Side-chain swaps in a minibinder against a DUF3253 domain-containing protein

The binder covered a largely helical surface of a DUF3253 domain-containing protein from Micrococcales, where nonpolar side chains lay among arginines and lysines, with loops at the margins. The 93-residue minibinder met this surface mainly with beta strands and a loop. All complexes were computer models, so structures and binding outcomes alike were predicted rather than measured.

Target sequence: MGERGEPWWEDRSGDGFDERIAAALRALARKRNESSICPSDVARTVGGESWRAVMPDVRRVAAALADREEIVVTQKGEPVSIREARGPVRIIRGPKL

Starting binder sequence: QLPKEFTVIVPIYYEKDGKEKEQNMVLVYDEEKDKYNGFLPEGAIKKIGGELDVFFNDGSSLTITLKKEYEFKSNEEAVEKIIEIVKKELEKQ

Folding the sequences together gives this model.
């Protein structure tokens, strides 16, 4: 499909959506390096003021990156599964990133 | 030799509903395919801020300090200019 790999994607459809979220998440985690970010930091970067609508996608992508050890999701300083955590979580750069 | 792919974080100023907003924008450029992807803000990009952070797949990074303020007629123009700035800086490395 010619539109894949085209200049700038402007909507949430298509196979590349998660890949672009992953790129943003990796970049933000690297920028903060030894400090942490939260899922809403990523969501605001990706979705701006519509960030709440992309939160489920951000959490899904974060889960995938955590499985690959590219990030670590923490709660009260301890590693947790973002799939099982309740309440606010933090994201830090993982050993594979 | 230039990396095949890089990710840019750039602060942008954009207008939505007559109000000026600020956020980071993240762009992914794939040199092999000469294509870029990312998410545009919900509004018209007017300016970009003073520093671009560029990240490479090998874990290294580069910060480019802009020496002037850039203004744009469209979001596509803004994205193309950002990528051009990064490419030109990488050629100096």
């Amino acid at each position: 499909m010619g539109e894949r790999g085209e200049p700038w994607w402007e909507d949430r459809s298509g196979d590349g959506f998660d890949e672009r979220i992953a790129a943003a998440l990796r970049a933000l985690a690297r920028k903060r390096n030894e400090s942490s970010i939260c899922p809403s930091d990523v969501a605001r970067t990706v979705g701006g003021e519509s960030w709440r609508a992309v939160m489920p996608d951000v959490r899904r992508v974060a889960a995938a990156l955590a499985d690959r050890e590219e990030i670590v999701v923490t709660q009260k300083g301890e590693p947790v599964s973002i799939r099982e955590a309740r309440g606010p979580v933090r994201i830090i750069r993982g050993p594979k990133l | 030799q230039l990396p095949k792919e890089f990710t840019v974080i750039v602060p942008i100023y954009y207008e939505k509903d007559g109000k000026e907003k600020e956020q980071n924008m993240v762009l992914v450029y794939d040199e092999e395919k000469d294509k870029y992807n990312g998410f545009l803000p919900e509004g018209a990009i007017k300016k970009i801020g003073g520093e671009l952070d560029v990240f490479f797949n090998d874990g290294s990074s580069l910060t480019i300090t802009l020496k002037k303020e850039y203004e744009f007629k469209s979001n596509e123009e803004a994205v193309e200019k950002i990528i051009e700035i990064v490419k030109k800086e990488l050629e100096k490395q």

In the starting complex, binder I9 and V26 lay against target A27/L28/K31 and A24/T45, respectively, while binder F39 contacted target F17, R20, I21 and V46. Binder D53, F55 and F56 engaged target R30 and K31, and binder K16 and K21 formed salt bridges with target E49. Each round tested one swap in the working design, meaning the best binder up to that point.

Round 1 tested K35N, and predicted binding was on par with that of the working design. Binder K35, in strand 3, had no steady target contact, and the shorter, neutral asparagine only grazed target W8. The positive charge appeared dispensable here, and the swap was not kept.

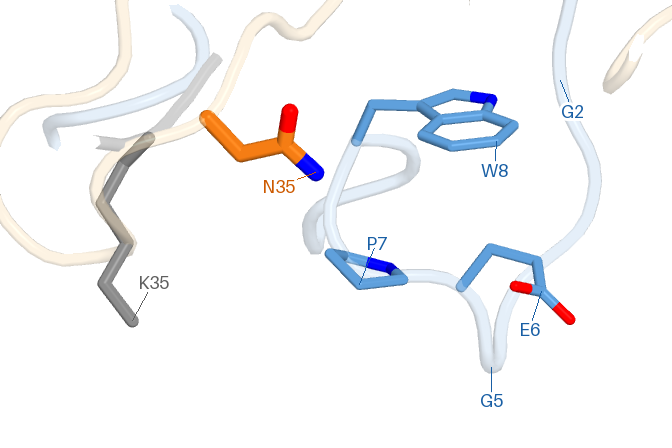
K35N near target P7 and W8, with the old side chain in gray, the new one in orange and target residues in blue. The close-ups each come from a single predicted structure, whose polar contacts are dashed; a bond that most other predictions lack is treated as absent in the text.

In round 2, F55K sent modeled binding sharply downward. Binder F55, in strand 5, had rested against target R30 and K31, whereas the lysine variant could not be placed on the target with confidence. An aromatic ring can lie along the hydrocarbon stems of these basic residues. Lysine probably sacrificed that packing while bringing a positive charge next to two others.

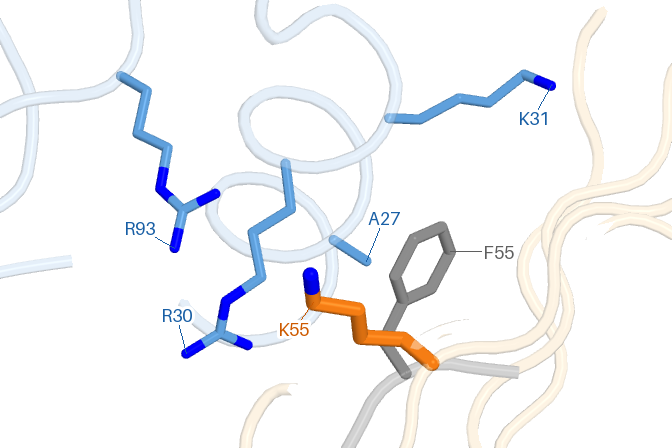
F55K with target A27, R30 and K31.

When M25K was introduced in round 3, predicted binding was essentially unchanged. Binder M25, in strand 2, lacked a steady contact, but the lysine hydrogen-bonded to the backbone of target R44. The binder shifted, bringing its V28 and D30 onto target R20, while its F39 lost target R20 and I21 and its K21 lost the salt bridge to target E49. Gains and losses apparently canceled, and methionine was retained.

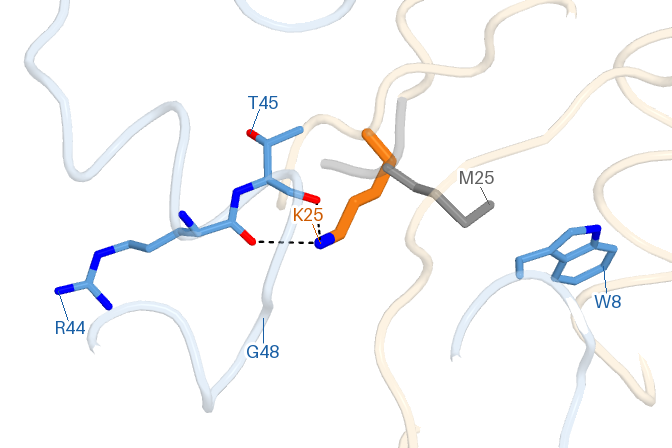
M25K with target R44, T45 and G48.

N37I, in round 4, seemed to leave predicted affinity intact. Both the asparagine and the isoleucine at this strand 3 position packed against target R20, although the pose moved. Replacing a polar amide with a branched hydrocarbon of similar size offered no evident advantage, and the swap was set aside.

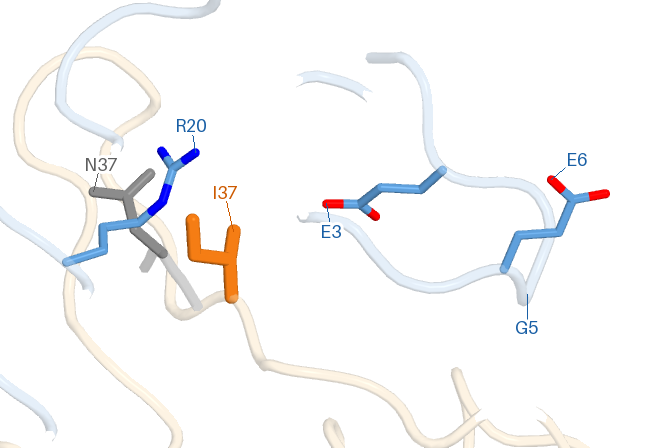
N37I with target E6 and R20.

Round 5 tested I9E, which gave worse computed binding than the working design. Binder I9, in strand 1, had packed against target A27, L28 and K31, and the glutamate variant yielded no reliable pose. Although glutamate could in principle pair with the lysine, the cost of burying a carboxylate against alanine and leucine probably outweighed any such attraction.

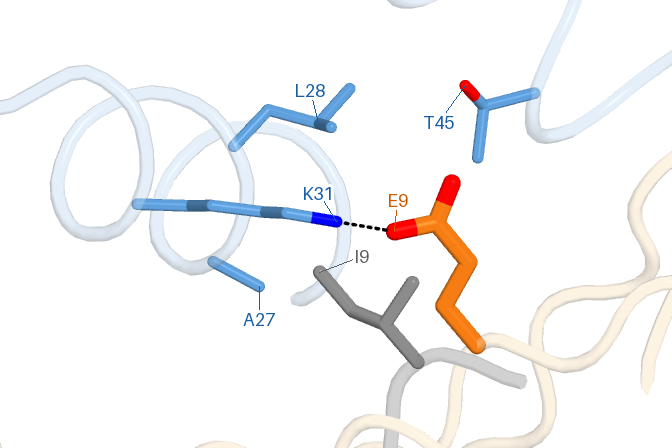
I9E with target A27, L28 and K31.

In round 6, Y36F moved modeled binding upward. Binder Y36, in strand 3, had packed against target W8, whereas the phenylalanine, which lacks only the hydroxyl, made no steady contact in this model. Binder E42 also came close to the like-charged target E49. Neither change explained the improvement. Y36F was carried into the working design.

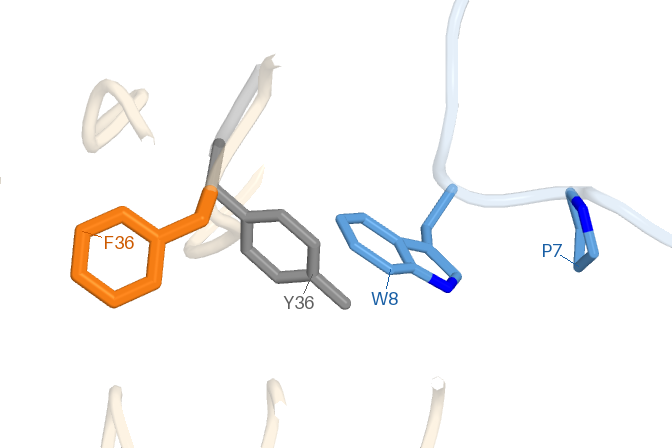
Y36F with target P7 and W8.

Introducing S60P in round 7 greatly weakened predicted binding. Binder S60, in strand 6, had made a backbone hydrogen bond to target R30, and with proline no dependable pose emerged. Proline has no amide hydrogen and restricts backbone geometry, so it may have distorted the strand that held this bond in position.

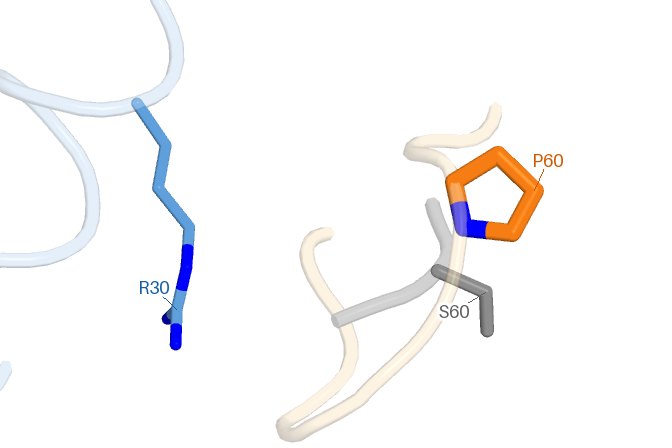
S60P with target R30.

K21M, in round 8, appeared to diminish predicted affinity. Binder K21, in strand 2, had both packed against target E49 and formed a salt bridge with it. Methionine, similarly long but uncharged, made only marginal contact. As the pose shifted, binder K16 also lost its bridge to E49 and binder F39 lost target I21. The positive charge probably helped secure this edge of the interface.

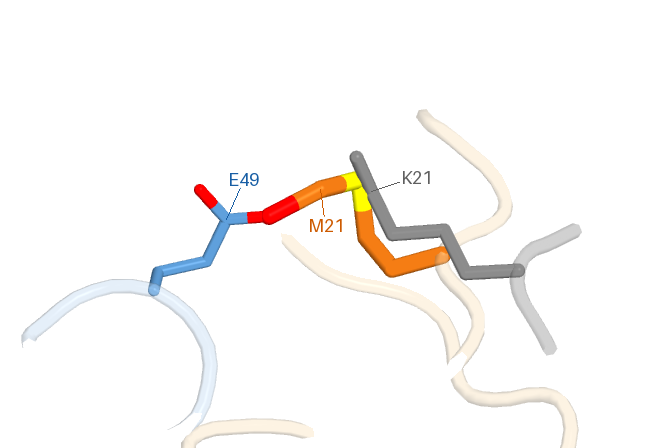
K21M with target E49.

After L27E in round 9, computed binding was comparable to that of the working design. Binder L27, in strand 2, had no steady contact, while the glutamate formed a salt bridge with target R20. The binder moved, and its I9 left target A27, L28 and K31 for T45, while its T7 and Y14 picked up target A27 and P7, respectively. The new contacts may only have offset the displaced packing, and leucine stayed.

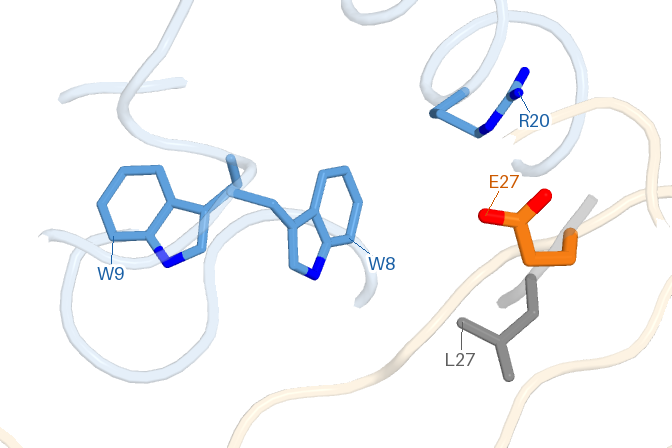
L27E with target W8, W9 and R20.

In round 10, N24Q shifted modeled binding upward. Binder N24, in strand 2, had lightly touched target L28 and T45. Glutamine, one methylene longer, kept these light contacts and also reached target K31, while binder D53 gained packing against that same lysine. A closer fit around K31 was a plausible explanation, though the direct contacts were slight. N24Q joined Y36F in the working design.

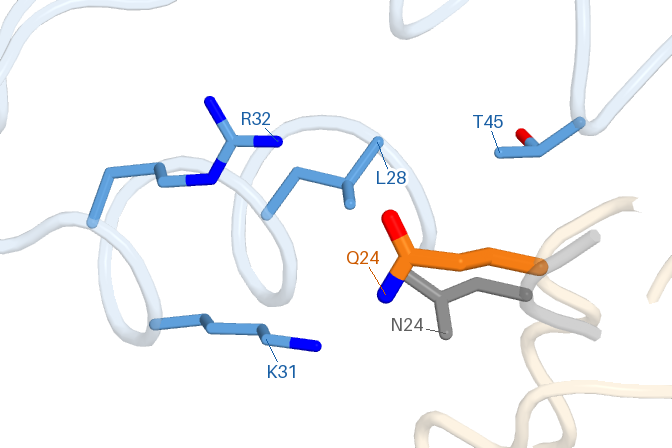
N24Q with target L28, K31 and T45.

When Q23R was introduced in round 11, predicted binding was severely weakened. Binder Q23, in strand 2, had skimmed target R44, T45 and G48, and the arginine packed against G48 in a shifted pose. Binder Y14 gained a hydrogen bond to target E49, but binder K21 lost both its packing and its salt bridge there, and binder N37 lost target R20. The larger, charged side chain seemed to be accommodated at the expense of established contacts.

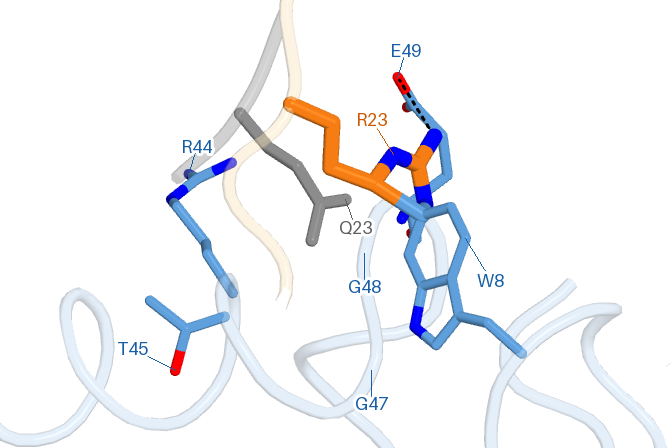
Q23R with target R44, T45, G48 and E49.

N37Y, in round 12, seemed to enhance predicted affinity. Like the asparagine it replaced, the tyrosine packed against target R20, and neighboring binder G38 now made a backbone hydrogen bond to that arginine. Since isoleucine had brought no gain in round 4, hydrophobicity alone was an unlikely cause. The flat ring may have supported the arginine in a position suited to the new bond. N37Y was carried forward.

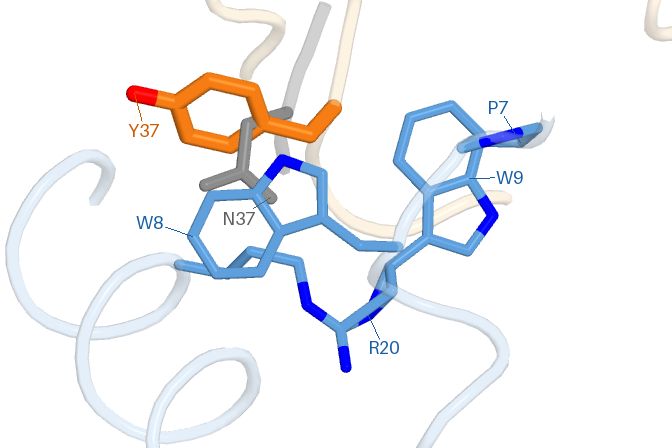
N37Y with target W8, W9 and R20.

Round 13 tested V28A, and computed binding fell below that of the working design. Binder V28, in strand 2, had only brushed target A23, and alanine made no steady contact. Binder K16 regained a salt bridge with target E49. So small a lost contact hardly explained the decline, which might instead have reflected valine's greater suitability for a beta strand.

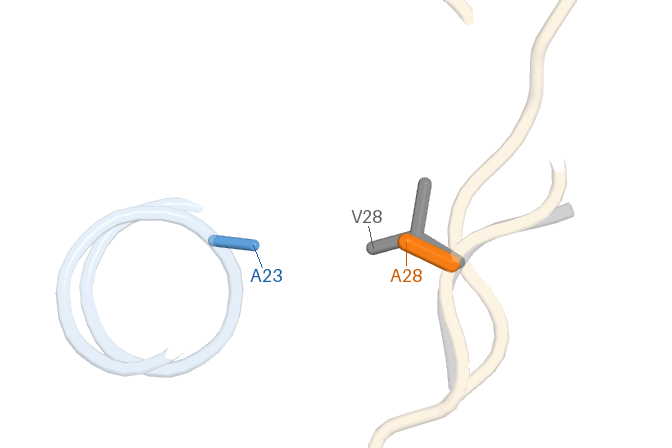
V28A with target A23.

In round 14, L66V drove modeled binding steeply downward. Neither residue at this binder loop position made steady contact with the target. The pose nevertheless shifted: binder I9 lost target K31 and binder F39 lost target I21, while binder F55 gained target A27. The effect was presumably indirect, with the smaller side chain perhaps altering the internal packing that supported the binding face.

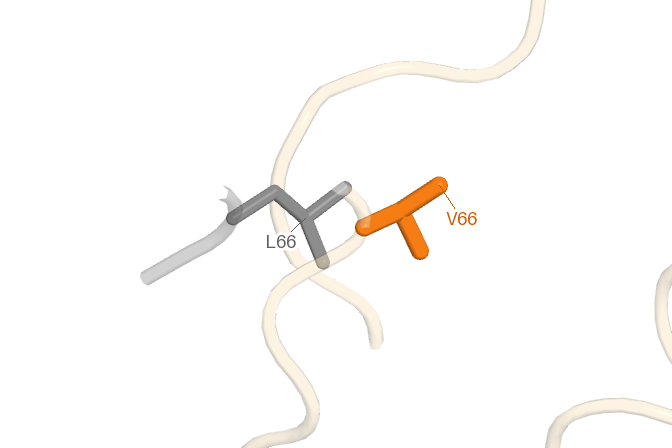
L66V, with no target residue close enough to be drawn.

Introducing F39Y in round 15 markedly weakened predicted binding. Binder F39, in a loop, had nestled among target F17, R20, I21 and V46, whereas the tyrosine lay against target G47 and G48 in an altered pose. Binder T7, V28 and F55 found new packing on target A23 or A27, but the binder's K21 salt bridge, G38 hydrogen bond and D53 packing were lost. The largely nonpolar site probably could not accommodate the added hydroxyl.

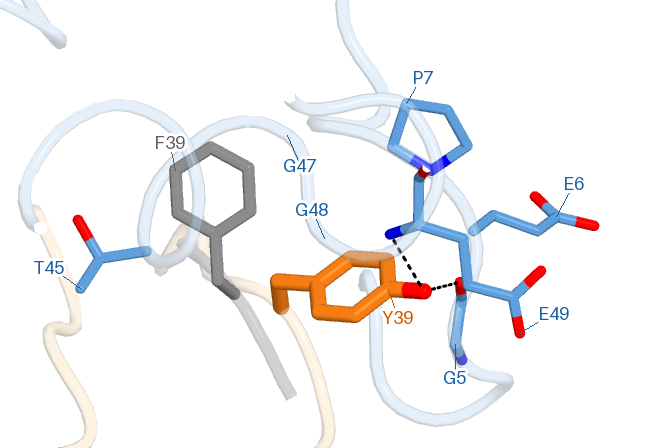
F39Y with target V46's neighbors T45, G47 and G48, showing the old binder laid onto the new pose.

L40I, in round 16, appeared to reduce predicted affinity. In the working design, binder loop residue L40 packed against target W9, while isoleucine made no steady contact. The pose shifted, with binder K35 gaining a salt bridge to target E6 and binder K21 losing its packing on target E49. Because the two side chains are isomers, the difference probably lay in shape, with leucine's more distant branch better placed to reach the tryptophan.

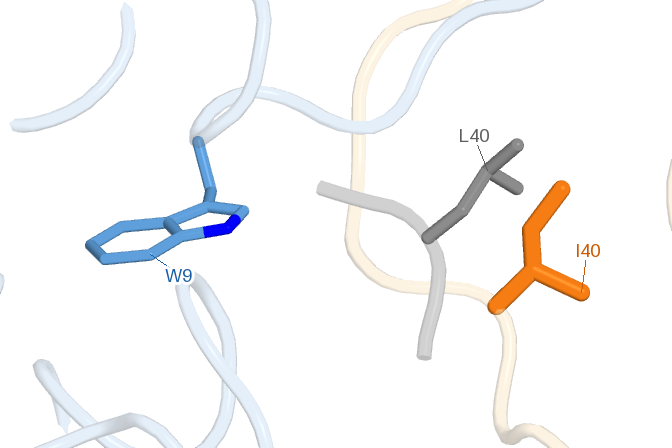
L40I with target W9.

The best design overall was therefore the one reached in round 12, carrying N24Q/Y36F/N37Y. Its predicted binding was far better than that of the starting binder, and its interface was modeled with confidence. In this complex, binder F36 packed against target R4 and W9, and binder L27 also contacted W9.

Final binder sequence: QLPKEFTVIVPIYYEKDGKEKEQQMVLVYDEEKDKFYGFLPEGAIKKIGGELDVFFNDGSSLTITLKKEYEFKSNEEAVEKIIEIVKKELEKQ

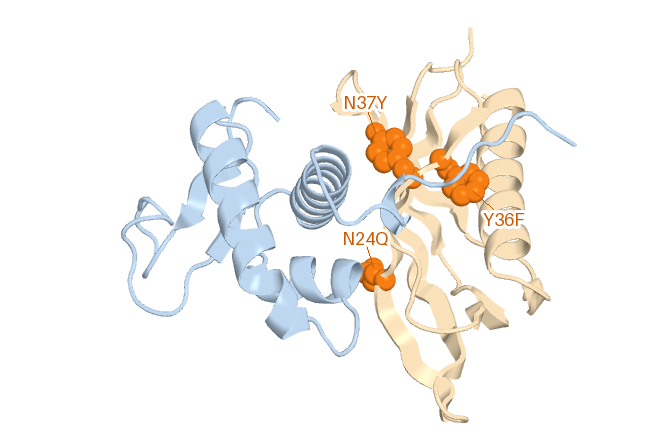
The whole final complex, with the target in pale blue, the binder in pale orange and the side chains that differ from the start as orange spheres.

Taken together, the predictions favored nonpolar side chains at three main anchors: binder F39 among target F17, R20, I21 and V46, binder I9 against target A27, L28 and K31, and binder F55 along target R30 and K31. Around these, they favored a positive charge at binder position 21 for target E49, tyrosine at 37 against target R20, leucine at 40 and phenylalanine at 36 near target W9, and glutamine at 24 near target K31. The modeled interface also included binder V26 on target A24 and T45, a salt bridge from binder D53 to target K31, and backbone hydrogen bonds from binder G38 to target R20 and from binder F56, G59 and S60 to target R30.

The predictions disfavored glutamate at binder position 9, lysine at 55, an added hydroxyl at 39, proline at 60 and arginine at 23. They also argued against shrinking binder V28 or L66, despite their minimal or absent target contact. New salt bridges and hydrogen bonds brought no predicted gain when they came with a shifted pose that disturbed the existing anchors.